Q: The target is a lipocalin-like domain-containing protein from Flavobacteriaceae. What do the predictions say?

Target: MKIKSIIMGLLLLSLLACNDNKKNASPSNMEVDQNSETADKLEGTWELTGFYNYKDNVVVDSFEMNPDFRQIKMYTDNKVMWCKHKPADSSEWFGYGSYNFDGERLTEKLDFGSSVMNEVIEAKKEFIFELSLSSNHFEQIELDEEGNRIYSENYKRVE

Starting binder: MTKKERRIKAFEEFDKQEKVLIEEAKNSKNKDIELIKEILELIKKIKSTEKELKNADDDDLDDVFLKYFKLYSRLFRALMQLISNPDPKNQ

The predicted pose of the binder on its target:
């Protein structure tokens, strides 16, 4: 048995923090979108804006992306692609693959990516997250081996 | 290249990014002692896991590499939090 406690979403985010905070003005328009958390709504382009830290399954802390970094995720009806941009360092971080979202769990199976990501992909076949979705925001929530929330990546819809 | 050699080389890429973030963290005015302790402990664990990776047999390379990658993920977040919150007690 191989350890599967390592969390892909955490690993993807550990390499960057950059976002424009000016888009955070719309988190409060969730009222219309509370009933529409489906895979159909996940389609689109999203930018990482910040992070929540969890303890006992509740948010205990938050912080924003550094504006010098950007991370974009794109979803089609069954494909995912993401990339990180930080002009100041030479690292390359991107991935491409397929996904399934059942309204609570997001499963991503990456086919390939940047060189370090290819090593991660070879070592870990699937990446599973809890995902809390509204029409213009989602939290991609990392879980421990016991299913407890550790932290989230918070995304805002670009399109 | 062997799988082990590729993964050791991937460690060098993590080192480049860690170095950049540590320099940014050194310029931070954030004095959160507990967060700084966590960062120092993570650095120690990363060094220990690097040795473990170099000594791992083929059956353990995936697990050790993913453990290593998880530690870098946690270090990255901790460094970002230190940089982003110049005075965490100012609430």
């Amino acid at each position: 048995m191989k350890i599967k406690s390592i969390i892909m979403g955490l690993l993807l985010l550990s390499l960057l923090a950059c976002n424009d905070n000016k888009k955070n003005a719309s988190p409060s328009n969730m009222e219309v979108d509370q009933n529409s958390e489906t895979a159909d709504k996940l389609e689109g382009t999203w930018e990482l804006t910040g992070f929540y830290n969890y303890k006992d399954n509740v948010v205990v802390d938050s912080f924003e992306m550094n504006p010098d970094f950007r991370q974009i995720k794109m979803y089609t009806d069954n494909k995912v692609m993401w990339c990180k941009h930080k002009p100041a360092d030479s690292s390359e971080w991107f991935g491409y693959g397929s996904y399934n979202f059942d309204g609570e769990r997001l499963t991503e199976k990456l086919d390939f990516g940047s060189s370090v990501m290819n090593e991660v992909i070879e070592a870990k076949k699937e990446f599973i997250f809890e995902l809390s979705l509204s029409s213009n925001h989602f939290e991609q929530i990392e879980l421990d081996e016991e299913g407890n929330r550790i932290y989230s990546e918070n995304y805002k819809r670009v399109e | 290249m062997t799988k082990k050699e590729r993964r050791i080389k991937a460690f060098e890429e993590f080192d480049k990014q860690e170095k950049v973030l540590i320099e940014e963290a050194k310029n931070s005015k954030n004095k959160d002692i507990e967060l700084i302790k966590e960062i120092l402990e993570l650095i120690k664990k990363i060094k220990s896991t690097e040795k473990e990776l170099k000594n791992a047999d083929d059956d353990d390379l995936d697990d050790v590499f993913l453990k290593y990658f998880k530690l870098y993920s946690r270090l990255f977040r901790a460094l970002m939090q230190l940089i982003s919150n110049p005075d965490p007690k100012n609430q």

A: Every structure and binding effect here is computed, not measured.

Q: Should I expect the binder substitutions Lys16Met and Leu66Val to boost binding?

A: No, a decline is predicted. Lys16, in helix 1, only grazes target Ser90, and methionine finds no steady partner. In helix 3, Val66 still meets target Ala123 and Lys124, though the smaller side chain may fit less snugly.

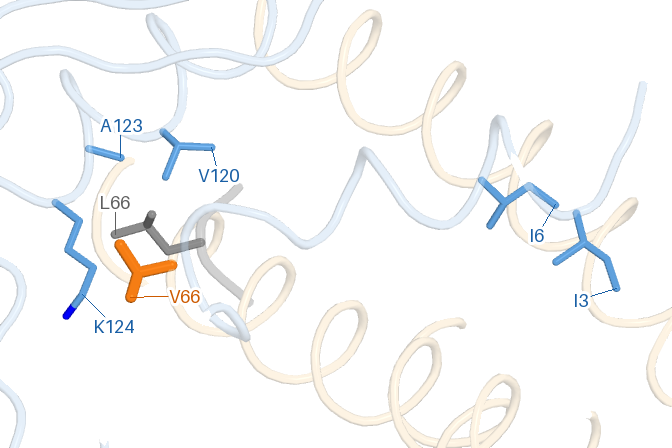
Leu66Val near target Ala123 and Lys124, with the old side chain gray, the new one orange and target residues blue. Only one of the repeated predictions is pictured each time, with dashes for its possible hydrogen bonds; the description keeps to bonds found in a majority of the models.

Q: Rate Asp62Trp, Phe69Met and Asn85Met as positive, negative or null for affinity.

A: Strongly negative, most likely. Originally, Asp62 rests against target Ala123, binder Phe69 lies on target Trp93 and Val120, and loop residue Asn85 hardly reaches the target. The mutant cannot be placed reliably, so lost aromatic packing or crowding by tryptophan are only guesses.

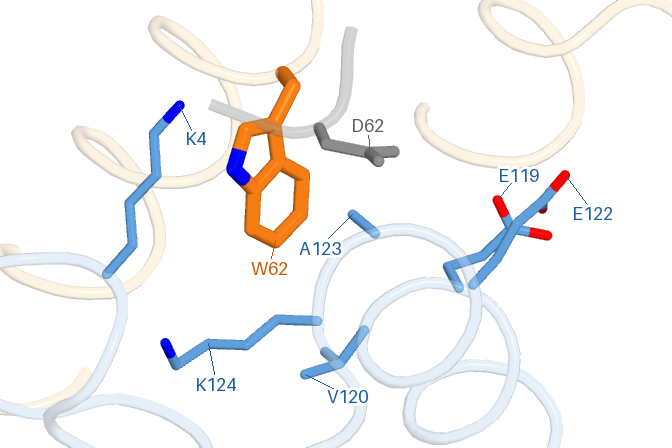
Asp62Trp near target Glu122, Ala123 and Lys124.

Q: Where does the Gln17Glu, Val20Glu, Met80Ile mutant land relative to the starting design?

A: Above it in predicted binding, making it the best design so far. Two marginal helix 1 positions gain salt bridges, Glu17 to target Lys84 and Glu20 to target Lys86, despite the like charge of target Asp89 near Glu20. Ile80 keeps methionine's contacts with target Phe63, Asn66 and Phe69 and adds Met65. Charge pairing and hydrophobic packing may both help.

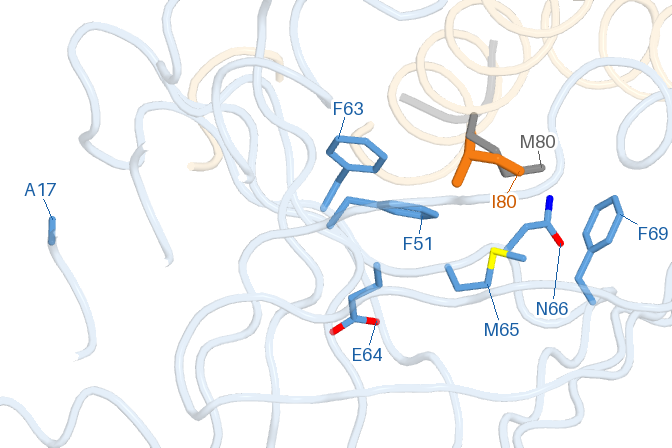
Met80Ile among target Phe63, Met65, Asn66 and Phe69.

Q: Should I expect Lys16Gln, Asp63Glu and Gln91Glu to improve on that?

A: No, expect weaker binding. Lys16 now hydrogen-bonds to the backbone of target Asp89, and glutamine loses that contact. The binder shifts, and both new salt bridges break. Binder positions 63 and 91 have no steady contact before or after, which makes Lys16Gln the likeliest cause.

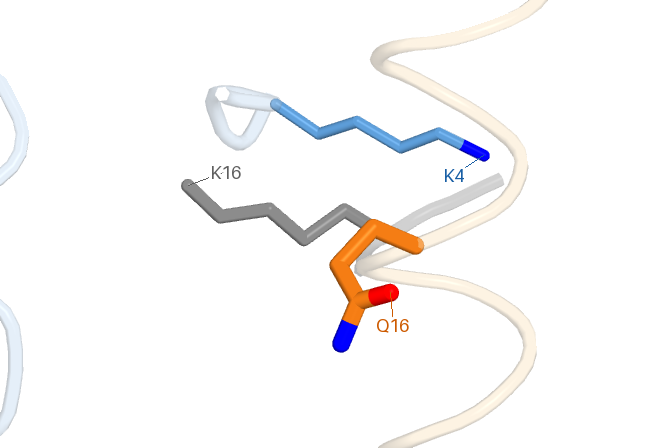
Lys16Gln near target Lys4, with the old binder laid onto the new pose.

Q: How would you rate Ala10Glu with Ser73Ala?

A: Negative for affinity, most likely. Ala10 sits against target Val116, which glutamate only brushes, and binder Glu13 and Phe14 lose that valine too. A charged group probably suits this nonpolar spot poorly. Position 73 touches the target only lightly either way.

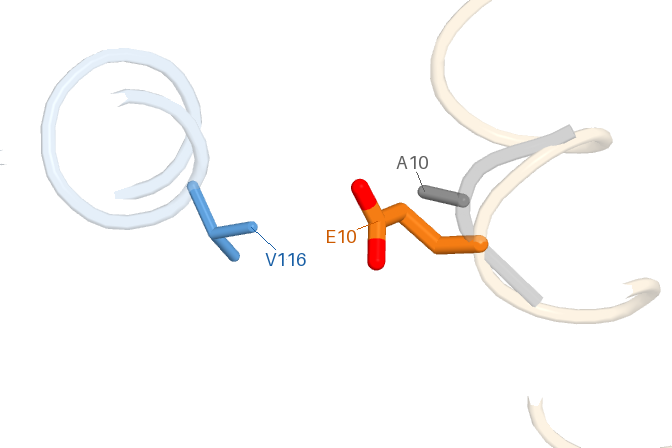
Ala10Glu beside target Val116, with the old binder laid onto the new pose.

Q: Where does Arg7Tyr with Glu20Val land against the best design so far?

A: Below it in predicted binding. Tyr7 still leans on target Glu119 but cannot replace arginine's salt bridges to Glu119 and Glu122. Val20 gives up the bridge to target Lys86 and meets target Ile3 instead. Either lost charge pairing could matter.

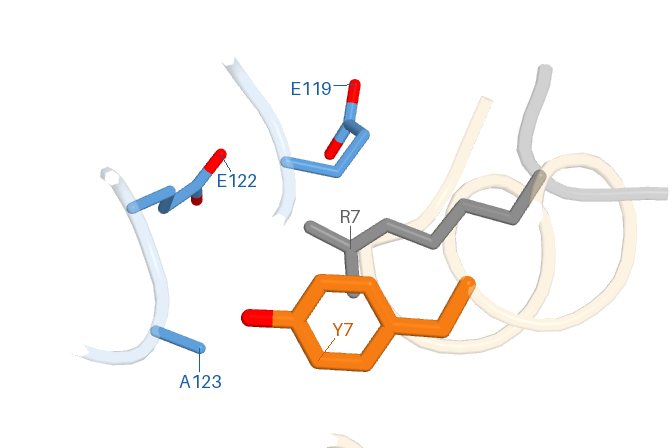
Arg7Tyr near target Glu119 and Glu122.

Q: Should I expect Glu24Met and Gln81Lys to strengthen binding?

A: Yes, a boost is likely, and this becomes the best design so far. Glu24 hydrogen-bonds to target Asn66 but sits near the acidic Asp68, whereas methionine avoids that repulsion and meets target Phe69. Lys81 trades hydrogen bonds to target Asn53 and Asp61 for a salt bridge to Asp61, still touching Phe63. These gains apparently outweigh losses elsewhere, including binder Glu20's salt bridge.

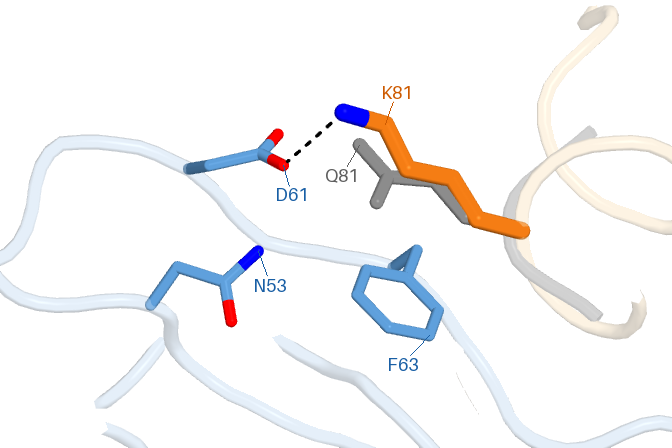
Gln81Lys beside target Asn53, Asp61 and Phe63.

Q: Rate Phe14His, Glu52Ser and Leu66Phe for affinity.

A: Negative, most likely. The more polar His14 keeps target Val116 but loses Trp93, perhaps weakening the hydrophobic contact. Phe66 keeps target Lys124 while exchanging Met8 and Ala123 for Phe127. Position 52, in helix 2, has no steady partner in either form.

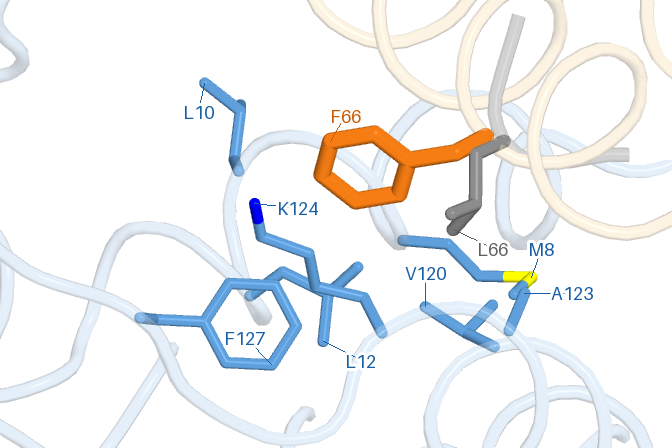
Leu66Phe near target Met8, Ala123, Lys124 and Phe127.

Q: Where does the Arg6Ala, Leu66Val, Arg77Trp mutant land?

A: Far below the best design so far in predicted binding. Ala6 forfeits salt bridges to target Glu119 and Glu122, and binder Arg7 also loses Glu122, plausibly a major cost. Val66 drops target Met8, while Trp77 keeps target Phe51 and Tyr151 but swaps Phe63 for Glu153.

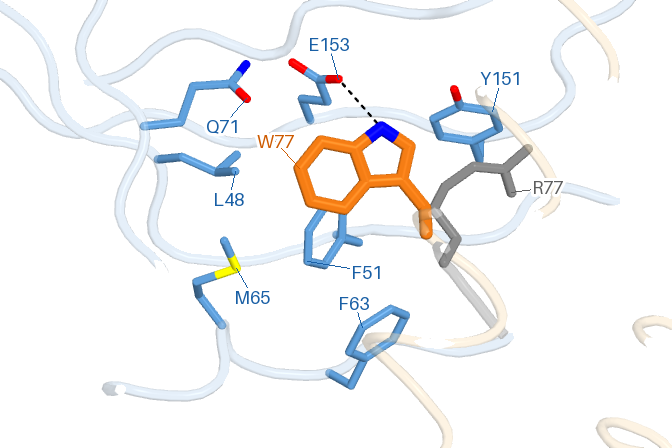
Arg77Trp among target Phe51, Phe63, Tyr151 and Glu153.

Q: Should I expect a boost from Arg6Ile, Asp63Ser and Ile80Ser?

A: No, expect a steep drop in binding. Ile6 touches target Glu119 but cannot form salt bridges. Small, polar Ser80 gives up isoleucine's packing against target Phe63, Met65 and Phe69. Binder Asp63 has only faint contacts to lose, so the other two substitutions probably matter more.

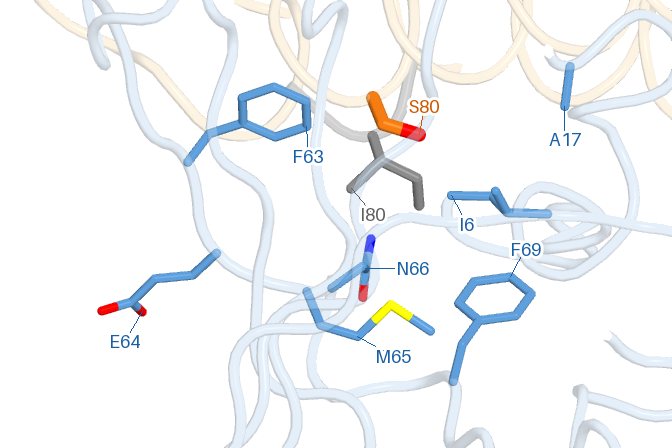
Ile80Ser near target Phe63, Met65 and Phe69.

Q: Are Phe14Met and Glu41Asp together positive, negative or null?

A: Null for affinity, most likely, so neither is kept. Methionine covers target Trp93 and Val116 as phenylalanine does, suggesting that a ring is not essential. Position 41, in helix 2, makes no lasting contact either way.

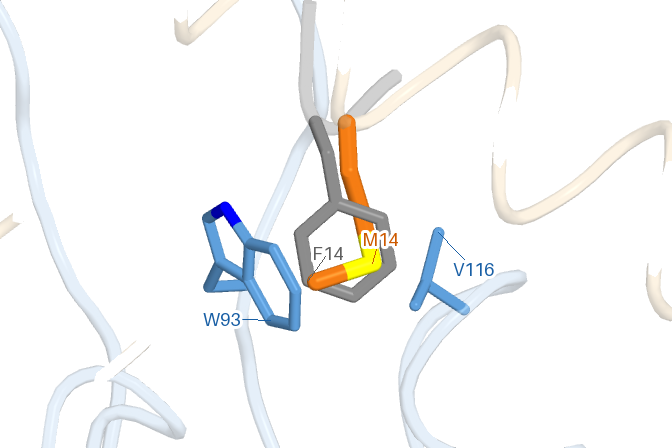
Phe14Met against target Trp93 and Val116.

Q: Where does Arg6Trp with Arg77Glu land?

A: Far below the best design so far in predicted binding. It removes the charge pairing with target Glu119 and Glu122 and puts an acid where arginine lies along target Phe51, Phe63 and Tyr151. No dependable complex emerges, so the new contacts are unknown.

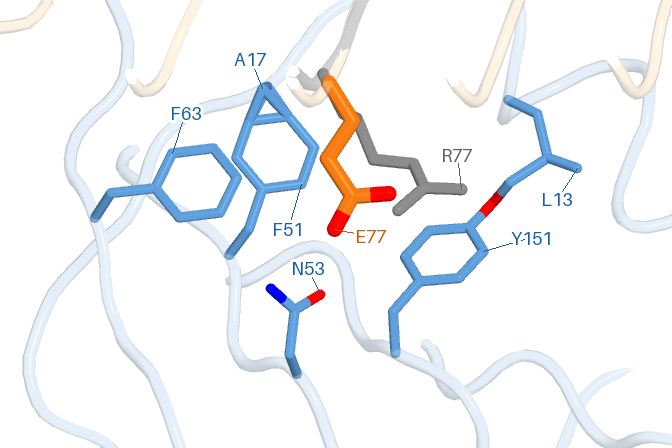
Arg77Glu near target Phe51, Phe63 and Tyr151, with the mutant laid onto the earlier design's pose.

Q: Should I expect Phe14Tyr, Leu21Arg and Ser84Val to help binding?

A: No, a large decline is predicted. The binder sits differently, with Tyr14 keeping target Trp93 but trading Val116 for Met117 and Val120. Leu21 rests on target Phe69; arginine also reaches Phe51, Gln71 and Glu153, but approaches the positive Lys84. Val84 loses serine's faint contacts. The rearrangement obscures the cause.

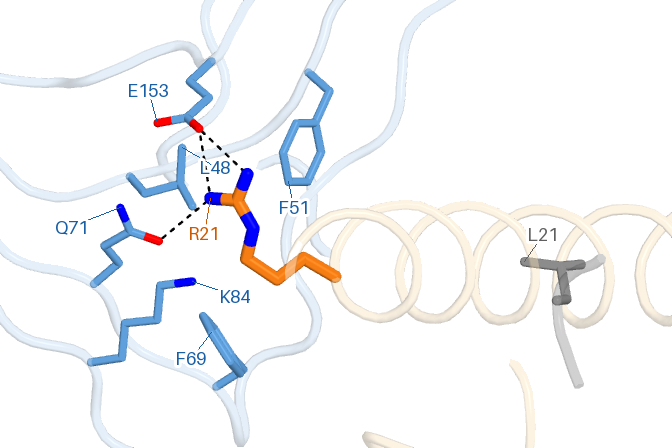
Leu21Arg near target Phe69, Lys84 and Glu153, with the old binder laid onto the new pose.

Q: Rate Lys16Gly with Asp62Asn.

A: Negative for affinity, most likely. Gly16 loses lysine's contact with target Ser90 and may loosen helix 1, where Glu13, Glu20 and Met24 also lose contacts. Asn62 touches target Ala123 just as aspartate does.

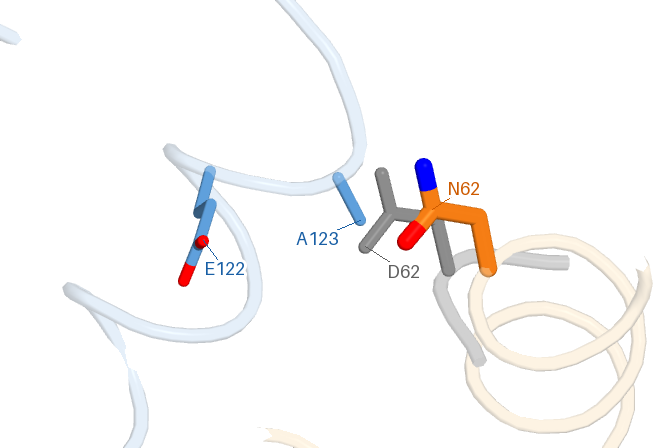
Asp62Asn beside target Glu122 and Ala123.

Q: Where does the Phe14Met, Ser73Gln, Phe76Glu mutant land?

A: Above the best design so far in predicted binding, so all three are kept. Met14 retains target Trp93 and Val116. Gln73 loses serine's hydrogen bonds to the backbone of target Leu13 and Ser14. Glu76 exchanges packing against target Ala17, Met65 and Phe69 for salt bridges to Lys84 and Lys86, while binder Glu17 lets go of Lys84. Glu76 plausibly drives the gain, though it is never tested alone.

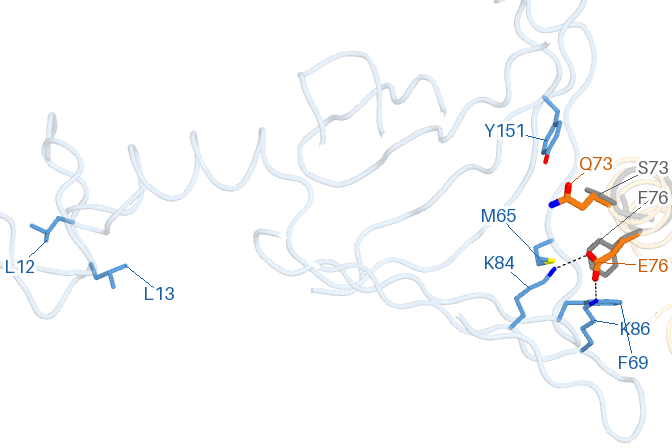
Phe76Glu and Ser73Gln near target Lys84, Lys86 and Tyr151.

Q: Which design is best overall?

A: That last mutant, predicted to bind far better than the start. It carries Phe14Met, Gln17Glu, Val20Glu, Glu24Met, Ser73Gln, Phe76Glu, Met80Ile and Gln81Lys.

Final binder: MTKKERRIKAFEEMDKEEKELIEMAKNSKNKDIELIKEILELIKKIKSTEKELKNADDDDLDDVFLKYFKLYQRLERALIKLISNPDPKNQ

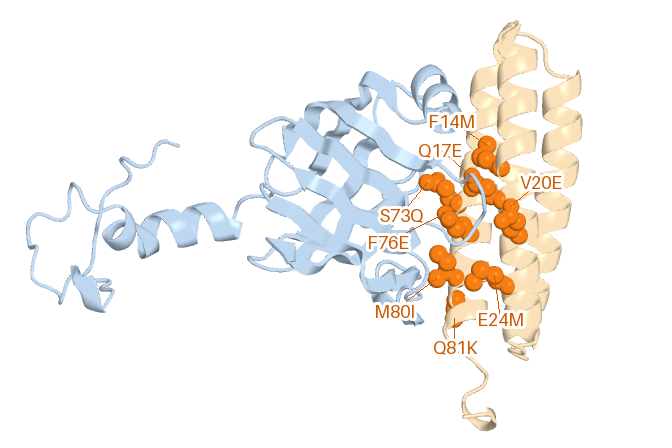
The final complex, with the target pale blue, the binder pale orange and side chains that differ from the start as orange spheres.

Q: What does this target want from a binder?

A: The predictions favor matched charges on helices 1 and 3: Arg6 and Arg7 for target Glu119 and Glu122, Glu17 and Glu76 for the target's Lys84 and Lys86 patch, and Lys81 for target Asp61.

They also favor nonpolar packing: small Ala10 at target Val116, methionine or phenylalanine at 14 and Phe69 at target Trp93, Leu66 at target Ala123, and Leu21 and Ile80 at target Phe69. Binder Arg77 lies along target Phe51 and Tyr151.

They disfavor replacing binder Arg6, Arg7 or Lys16, and putting polar side chains at 10, 14 or 80. Because the substitutions come in groups, each single-position preference remains an inference.